# Changes to a nanobody against a DOMON-like protein

The target is a DOMON-like domain-containing protein from Synechococcaceae.

Target sequence: MEPQLQPEAQSFTLVPFRSAPATPDHPTADPCLPGLSLTGFIQRLGPELRIHYCLRAPLAELLVPPPAQQPQRCDGLWMHTCLEAFLAVEGDDRYWEINLSPSGDWNVYRLEGYRLGLTPEASVRALPFLSQQSPQQLELAFHCHLPPPLAAAASVQVGISAVIEHRGGALSTWALDHPGPEADFHRREGFLLRI

Starting nanobody, numbered sequentially along the chain: QVQLVESGGRLVQTGGSLRLSCAASGDIDDDYYMGWFRQAPGKEREFVAAISLKGGSTYYADSVAGRFTISRDNAKNTVALQMNSLKPEDTAIYYCAAFWHHDGGRGFAYWGQGTQVTVSS

Predicted starting complex, target first:
Amino acid sequence: MEPQLQPEAQSFTLVPFRSAPATPDHPTADPCLPGLSLTGFIQRLGPELRIHYCLRAPLAELLVPPPAQQPQRCDGLWMHTCLEAFLAVEGDDRYWEINLSPSGDWNVYRLEGYRLGLTPEASVRALPFLSQQSPQQLELAFHCHLPPPLAAAASVQVGISAVIEHRGGALSTWALDHPGPEADFHRREGFLLRI
Amino acid sequence: QVQLVESGGRLVQTGGSLRLSCAASGDIDDDYYMGWFRQAPGKEREFVAAISLKGGSTYYADSVAGRFTISRDNAKNTVALQMNSLKPEDTAIYYCAAFWHHDGGRGFAYWGQGTQVTVSS
């Protein structure tokens, strides 16, 4: 028996958030880069999560940190280009946020409820990653050993999102869906995948 | 509940320096960031710099790294942006913001009214 059966990977496509026209309460306008696309796939192998992102764009029009020599746990990665995943179990108010910079710097947070109780997830001590870059494409992948409550669950709800920094410093926000009037990756309605 | 007031925007010559200040009224949770965004005419608003209220870590856009320095002033509710080696491309309205972890500067941020910085050639 040479071939191994692999759990089916689920592909995804992210869509950009489009804000309403600027007002005094919402002065930010959306950056525009024609042809930018964000896709990937996700799979779960027992207690291990794997996500692969593929960003297609002329990367000269984006700001992409190069791979770090010593990737570290960091806060604030989303202020620059940052690939993300959100993990939850139905019926549990807790959820987890994974952040990955193209540099390999990372974090995993636990939240106790919608935007409440943000703390680093101590059970995750590393986020192994690979990156590959050409002038027209950035690929990032990571593996994460799931925190115990997620590893024990038969089904994990997943949201996938990204922040993309454009030349000039403007940010665009991407997700599986944007269920509210604001870009808000933390809304459980946007955790549309099951693994 | 939080109000942000910027000050210090003015006309300066290329190569000059300018310091912006932002004062916050009200309580801001220490898992917030304070920082600056800017918008030039006909362009989208862009990130400039931020400082973490919890740990004091600083973050900069590539276009300003090495030229601008963000800091908290003597009061914890005040953030300053020291802008050196100014270029005409730095001309913009500069907005102070206080934003929660991972808001991307949208929807869950407090914004100031903006202060104009103009850099002449």
């Amino acid at each position: 028996m040479e071939p191994q059966l692999q759990p089916e990977a689920q592909s995804f496509t992210l869509v950009p958030f489009r804000s309403a026209p600027a007002t005094p309460d919402h002065p930010t306008a959306d950056p525009c880069l024609p042809g930018l696309s964000l896709t990937g796939f996700i799979q779960r192998l027992g207690p291990e999560l794997r996500i692969h992102y593929c960003l297609r764009a002329p990367l000269a029009e984006l700001l992409v940190p190069p791979p770090a020599q010593q990737p570290q746990r960091c806060d604030g990665l989303w202020m620059h280009t940052c690939l993300e995943a959100f993990l939850a179990v139905e019926g549990d108010d807790r959820y987890w946020e994974i952040n990955l910079s193209p540099s390999g710097d990372w974090n995993v947070y636990r939240l106790e409820g919608y935007r409440l109780g943000l703390t680093p997830e101590a059970s995750v001590r590393a986020l192994p990653f690979l990156s590959q870059q050409s002038p027209q494409q950035l690929e990032l992948a990571f593996h994460c050993h799931l925190p115990p409550p997620l590893a024990a669950a038969a089904s994990v709800q997943v949201g996938i999102s990204a922040v993309i920094e454009h030349r000039g410093g403007a940010l665009s926000t991407w997700a599986l869906d944007h269920p509210g009037p604001e870009a808000d990756f933390h809304r459980r309605e946007g955790f549309l995948l099951r693994i | 509940q939080v109000q942000l007031v910027e000050s210090g925007g003015r006309l300066v010559q290329t190569g000059g320096s300018l310091r912006l200040s932002c004062a916050a009224s009200g309580d801001i949770d220490d898992d917030y960031y304070m920082g600056w965004f800017r918008q030039a005419p006909g362009k989208e608003r862009e990130f400039v710099a931020a400082i973490s209220l919890k740990g004091g870590s600083t973050y900069y856009a590539d276009s300003v790294a090495g030229r601008f320095t963000i800091s908290r002033d003597n009061a914890k509710n005040t953030v300053a942006l020291q802008m050196n080696s100014l270029k005409p491309e730095d001309t913009a309205i500069y907005y102070c913001a206080a934003f929660w972890h991972h808001d991307g500067g949208r929807g869950f941020a407090y914004w100031g009214q903006g202060t104009q910085v103009t850099v002449s050639s």

Every structure and binding outcome here comes from prediction, and none from measurement.

## His102 to Ser, Gly107 to Asp

These changes are predicted to render the binder more potent. In CDR3, Ser102 stays against target Trp78 but gives up the histidine's contacts with target Glu84 and Phe185. Asp107 rests on target Glu182, which glycine only grazed, and hydrogen-bonds to the target backbone at Ala183. Either change could supply the gain, and both enter the working design.

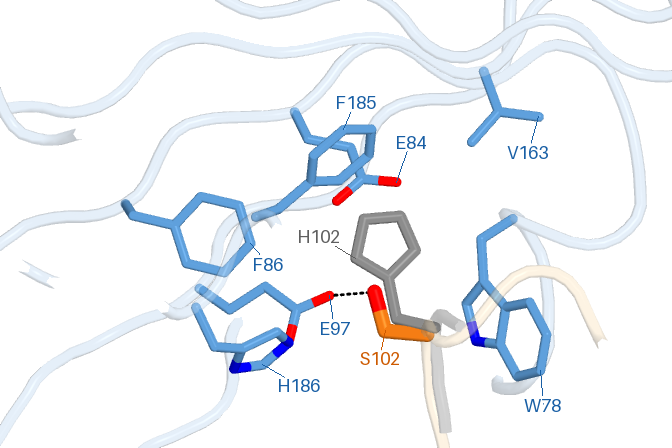
His102 to Ser, with the old side chain gray, the new one orange, and target residues including Trp78, Glu84 and Phe185 blue. The close-ups each come from a single predicted structure, whose polar contacts are dashed; only those that persist from model to model count as bonds in the text.

## Asp31 to Met, Ser102 to Tyr, Phe108 to Glu

This combination seems to hurt predicted binding badly, leaving no reliable pose. In the working design, Asp31 touches target Leu118, and Phe108 lies against target Arg115, Glu182 and Asp184. A glutamate might be repelled by those acids, and Tyr102 might crowd target Trp78.

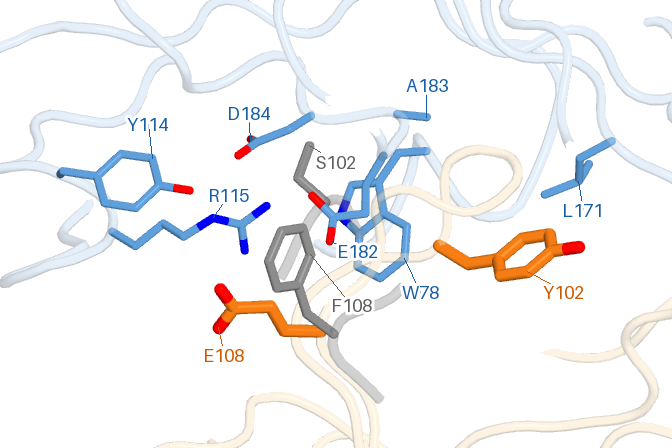
Ser102 to Tyr and Phe108 to Glu, overlaid on the earlier pose near target Trp78, Arg115 and Asp184.

## His101 to Lys, Ser102 to His, Phe108 to Tyr

The prediction flags a possible large affinity loss, and the binder cannot be placed with confidence. His101 hydrogen-bonds to target Trp78 and Glu97 while contacting target Tyr109 and Leu118. A flexible lysine may not reproduce that fit, although the other changes could contribute.

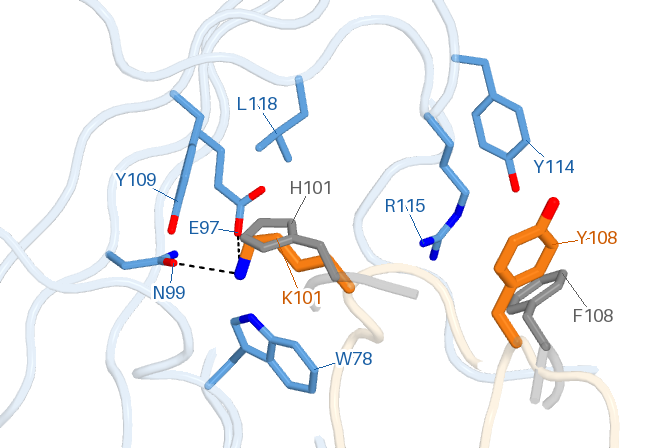
His101 to Lys and Phe108 to Tyr, near target Trp78, Glu97 and Arg115.

## Tyr59 to Pro, Ser102 to Arg

The binder bearing this pair is expected to engage the target far less tightly than the working design, with no dependable pose. Proline removes a CDR2 ring that covers target Asp75, Gly76 and Met79, and it may distort the backbone. Arginine may be too long to sit beside target Trp78.

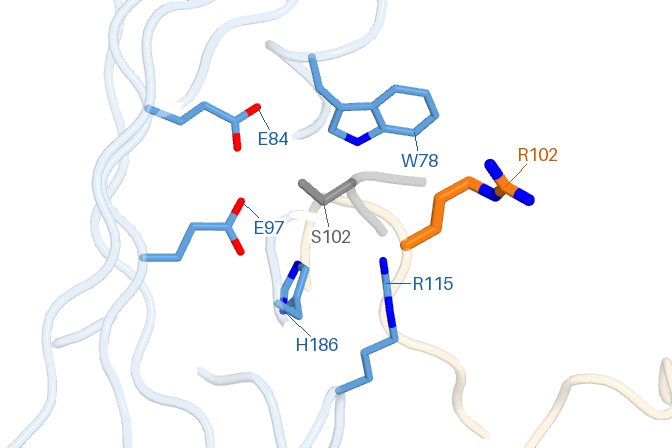
Ser102 to Arg, near target Trp78, Glu84 and Arg115.

## Tyr33 to Ile, Tyr59 to Phe, Asp103 to Glu

These changes render the binder much less potent in the prediction. The tyrosines' hydrogen bonds to the target backbone at Gly76 and Asp75 disappear, and binder positions 33, 50 and 99 lose touch with target Met79. Glu103 keeps the salt bridge to target Arg115 but brings its charge close to target Asp184. Poorer packing and repulsion are both plausible causes.

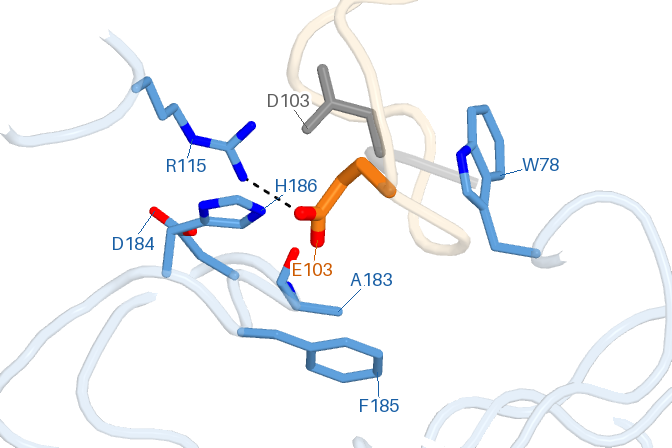
Asp103 to Glu, near target Arg115 and Asp184.

## Lys54 to Glu, Phe99 to Asp, Ser102 to Glu

The acidic changes seem to hurt modelled binding severely, and no trustworthy complex emerges. Lys54 only brushes target Leu118, but Phe99 and Ser102 both adjoin target Trp78. Burying negative charge beside that ring is probably costly.

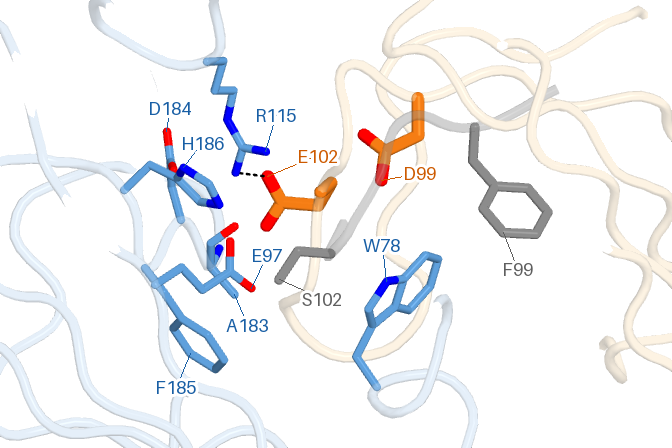
Ser102 to Glu and Phe99 to Asp, near target Trp78, Glu97 and Asp184.

## Ala50 to Ile, Phe99 to Gly, Arg106 to Ala

This candidate is flagged for a possible steep fall in computed affinity, with its pose unresolved. It removes Phe99 from target Trp78 and Met79, along with Arg106's salt bridge to target Asp30 and hydrogen bond to target Thr173. Isoleucine may also overfill the space where Ala50 meets target Met79. These effects cannot be separated.

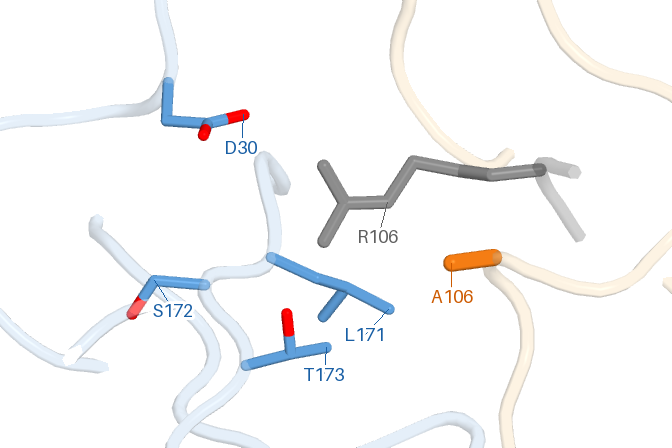
Arg106 to Ala, overlaid on the earlier pose near target Asp30 and Thr173.

## Tyr33 to Ser, Tyr59 to Arg, Phe108 to Leu

With these changes, the binder is predicted to engage the target about as tightly as the working design. The pose shifts, and Ser33 and Leu108 keep little or none of the old rings' contact. Arg59 leaves target Asp75 and Gly76 to hydrogen-bond with the target backbone at Met79 and Gly169, while binder Lys54 reaches target Asp75 and binder Asp62 reaches target Gly168. Gains appear to offset losses, and the candidate is not kept.

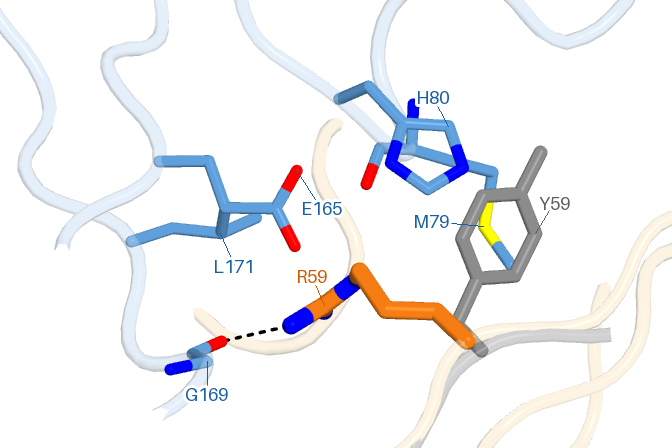
Tyr59 to Arg, with the old binder overlaid on the new pose near target Met79, His80 and Gly169.

## Tyr33 to Ile, Asp103 to Lys

This pair is computed to render the binder far less potent, without a credible pose. Lysine turns the salt-bridge partner of target Arg115 into a like charge, which probably repels it. Isoleucine also lacks the ring that Tyr33 lays against target Trp78 and Met79.

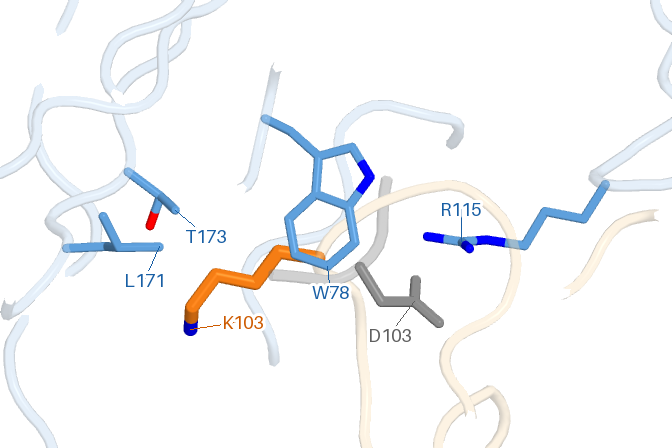
Asp103 to Lys, near target Trp78 and Arg115.

## Ser102 to Ile, Asp107 to His

These changes seem to hurt greatly, and the prediction settles on no clear pose. Branched isoleucine may fit poorly beside target Trp78, while histidine may disturb Asp107's contacts with target Glu182 and Ala183.

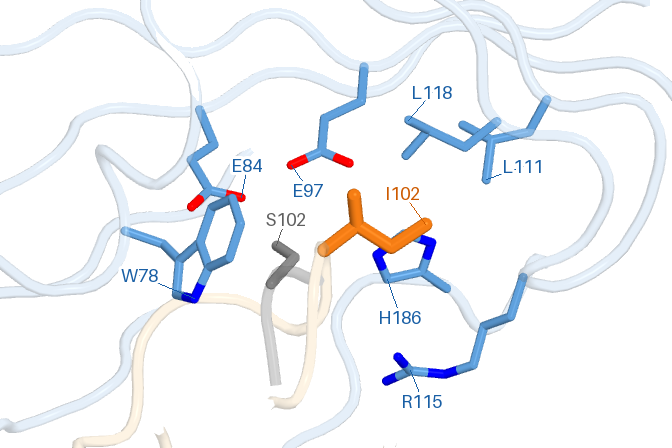
Ser102 to Ile, near target Trp78, Glu97 and His186.

## Tyr59 to Phe, Gly104 to Val, Asp107 to Asn

The prediction flags a possible large affinity gain. Where glycine made almost no contact, Val104 nestles against target Val163, Thr173, Ala183 and Phe185. Phe59 stays on target Gly76 and Met79 without the hydrogen bond to target Asp75, and Asn107 preserves the aspartate's contacts.

The salt bridges of binder Asp103 and Arg106 lapse, as does His101's hydrogen bond to target Trp78. New nonpolar burial plausibly outweighs these losses, though valine is not tested alone. All three changes join the working design.

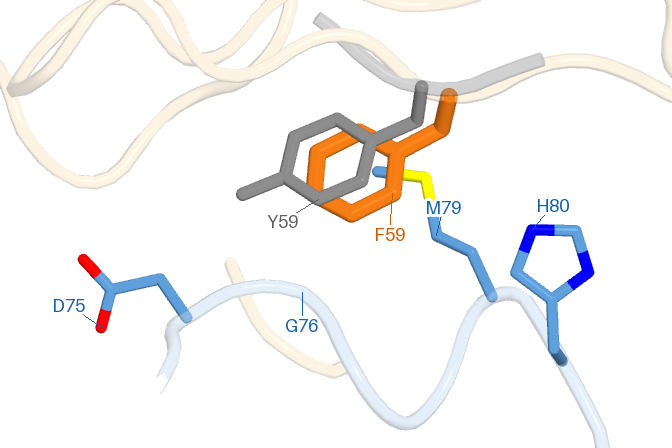
Tyr59 to Phe, near target Asp75, Gly76 and Met79.

## Tyr33 to His, Phe108 to Tyr

The binder bearing these changes is expected to engage the target less tightly than the working design. His33 retains target Trp78 but loses target Gly76 and Met79, whereas Tyr108 meets target Arg115 as phenylalanine did. The smaller, more polar ring at position 33 is the likelier cause.

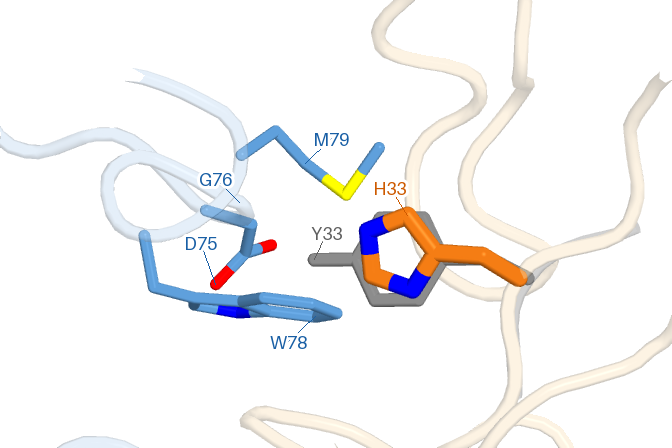
Tyr33 to His, near target Gly76, Trp78 and Met79.

## Ser102 to His, Gly105 to Asn, Asn107 to Gly

Together these render the modelled binder less potent. His102 regains target Trp78, Glu84 and Phe185, and Asn105 hydrogen-bonds to target Glu182. However, Gly107 loses the bond to target Ala183, and Val104 parts from target Ala183 and Phe185. The binder's histidine and valine may compete for neighboring space.

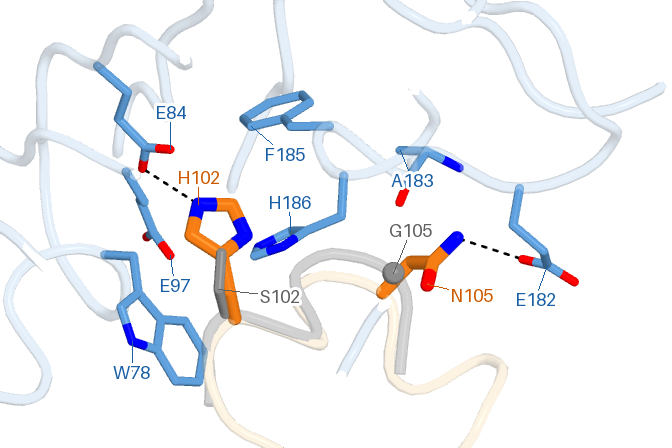
Ser102 to His and Gly105 to Asn, near target Glu84, Glu182 and Phe185.

## Phe99 to Trp, Trp100 to Tyr, Val104 to Tyr

This aromatic set seems to hurt predicted binding sharply. Trp99 keeps the phenylalanine's partners, but Tyr100 loses target Leu111 and His186 while bonding to the target backbone at Arg115. Tyr104 leaves the patch around target Val163 for target Met79 and Leu171, suggesting that it is too large for the valine's site.

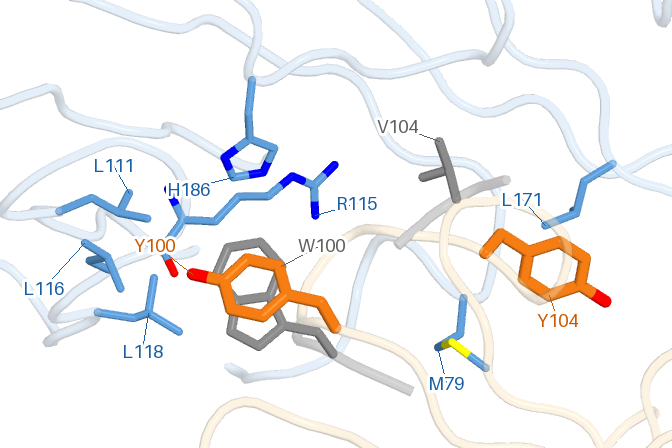
Trp100 to Tyr and Val104 to Tyr, near target Met79, Arg115 and Leu171.

## Asp31 to Glu, Trp100 to Tyr

This pair is flagged as possibly neutral for computed affinity. Position 31 remains at the fringe, near target Leu118. Tyr100 gives up the tryptophan's packing with target Leu111, Arg115 and His186, but new hydrogen bonds from the backbone of binder His101 and Ser102 to target Arg115 may compensate. The working design is unchanged.

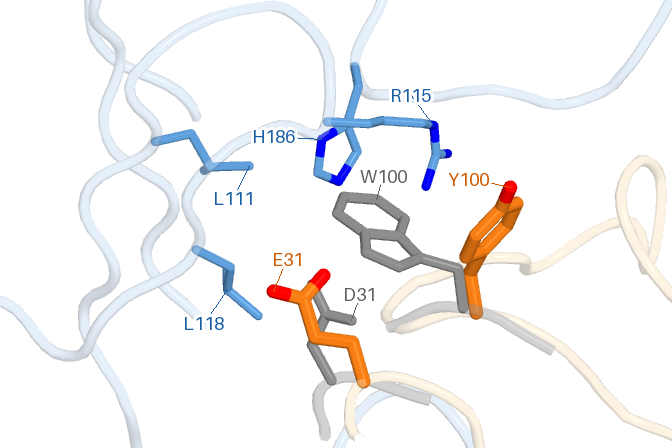
Trp100 to Tyr and Asp31 to Glu, near target Leu111, Arg115 and Leu118.

## Tyr33 to Phe, Phe99 to Gly, Phe108 to Tyr

The binder carrying these changes is predicted to engage the target more tightly than the working design. Phe33 covers target Gly76, Trp78 and Met79 without the tyrosine's hydrogen bond. Gly99 makes no stable contact, and Tyr108 leaves target Arg115.

Elsewhere, Asp103 recovers its salt bridge to target Arg115, and Val104 trades target Ala183 and Phe185 for Leu171. CDR3 may settle more favorably, but the contacts do not clearly explain the gain. All three changes are carried forward.

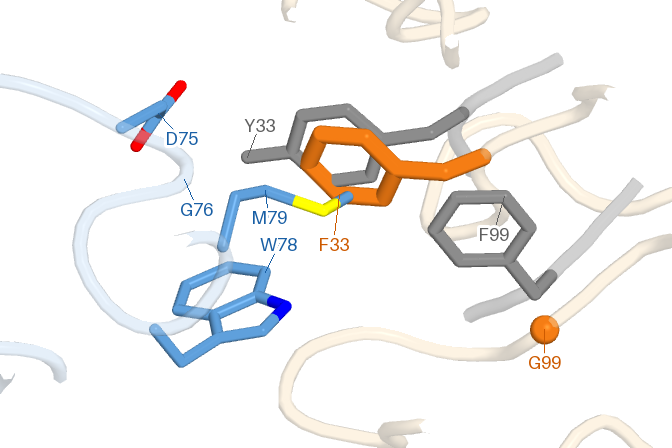
Tyr33 to Phe and Phe99 to Gly, near target Gly76, Trp78 and Met79.

## Phe59 to Tyr, Trp100 to Phe, Arg106 to Trp

These changes are predicted to render the binder far less potent, with no convincing pose. Tyr59 was accommodated earlier, so suspicion falls on the others. Phe100 offers less surface to target Leu111, Arg115 and His186, and Trp106 adds rigid bulk where arginine only skims target Ala20 and Thr28. The cause remains uncertain.

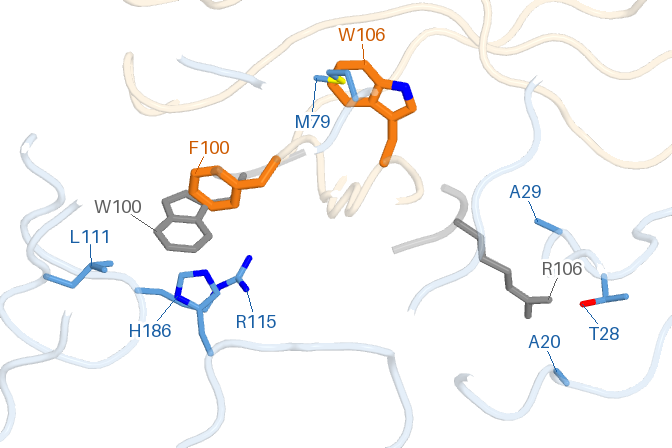
Arg106 to Trp and Trp100 to Phe, overlaid on the earlier pose near target Thr28, Leu111 and Arg115.

## Ala50 to Gly, His101 to Tyr, Val104 to Ala

This combination seems to hurt computed binding heavily, leaving the binder's placement uncertain. Gly50 and Ala104 trim side chains that touch target Met79, Val163 and Leu171. Tyrosine may also be too long to preserve His101's hydrogen bond to target Glu97.

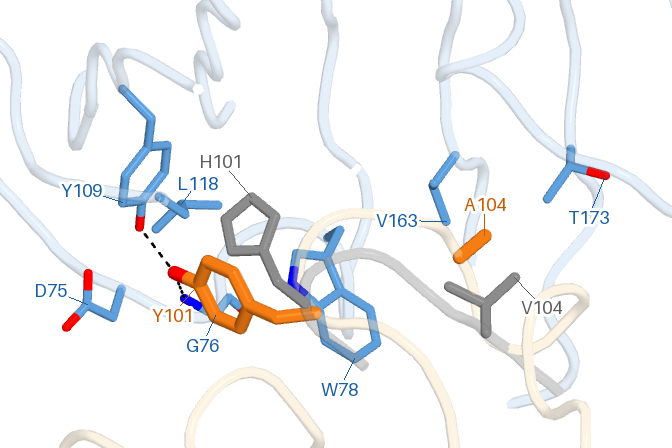
His101 to Tyr and Val104 to Ala, near target Trp78, Tyr109 and Val163.

## The resulting design and what the predictions favor

The best design carries Tyr33 to Phe, Tyr59 to Phe, Phe99 to Gly, His102 to Ser, Gly104 to Val, Gly107 to Asn and Phe108 to Tyr. Its predicted binding is far better than the starting nanobody's, and its interface is modelled with confidence.

Final sequence: QVQLVESGGRLVQTGGSLRLSCAASGDIDDDYFMGWFRQAPGKEREFVAAISLKGGSTFYADSVAGRFTISRDNAKNTVALQMNSLKPEDTAIYYCAAGWHSDVGRNYAYWGQGTQVTVSS

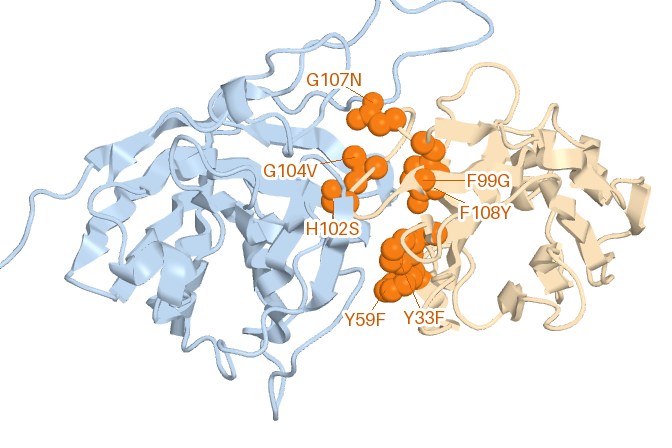
The whole final complex, with the target pale blue, the binder pale orange, and side chains that differ from the start as orange spheres.

Because every candidate combines changes, preferences at single positions are inferences. The predictions favor nonpolar cover around target Gly76, Trp78 and Met79, supplied by binder Phe33 and Phe59 with support from Phe47 and Ala50. Hydroxyls at 33 and 59 appear dispensable, as does the ring at 99.

In CDR3, they favor histidine at 101, hydrogen-bonded to target Glu97, a small serine at 102 beside target Trp78 and His186, and a compact hydrophobic residue at 104 against target Val163. Aspartate at 103 complements target Arg115, and asparagine or aspartate at 107 reaches the target backbone at Ala183. Binder Trp100 covers target Leu111, Arg115 and His186, although tyrosine is tolerated in one combination.

The predictions disfavor candidates with isoleucine or histidine at 33, proline at 59, larger residues at 102, tyrosine at 104, acids at 99 or 108, or replacements for Ala50, His101 or Asp103. Overall, close nonpolar fit appears to matter more than additional polar contacts.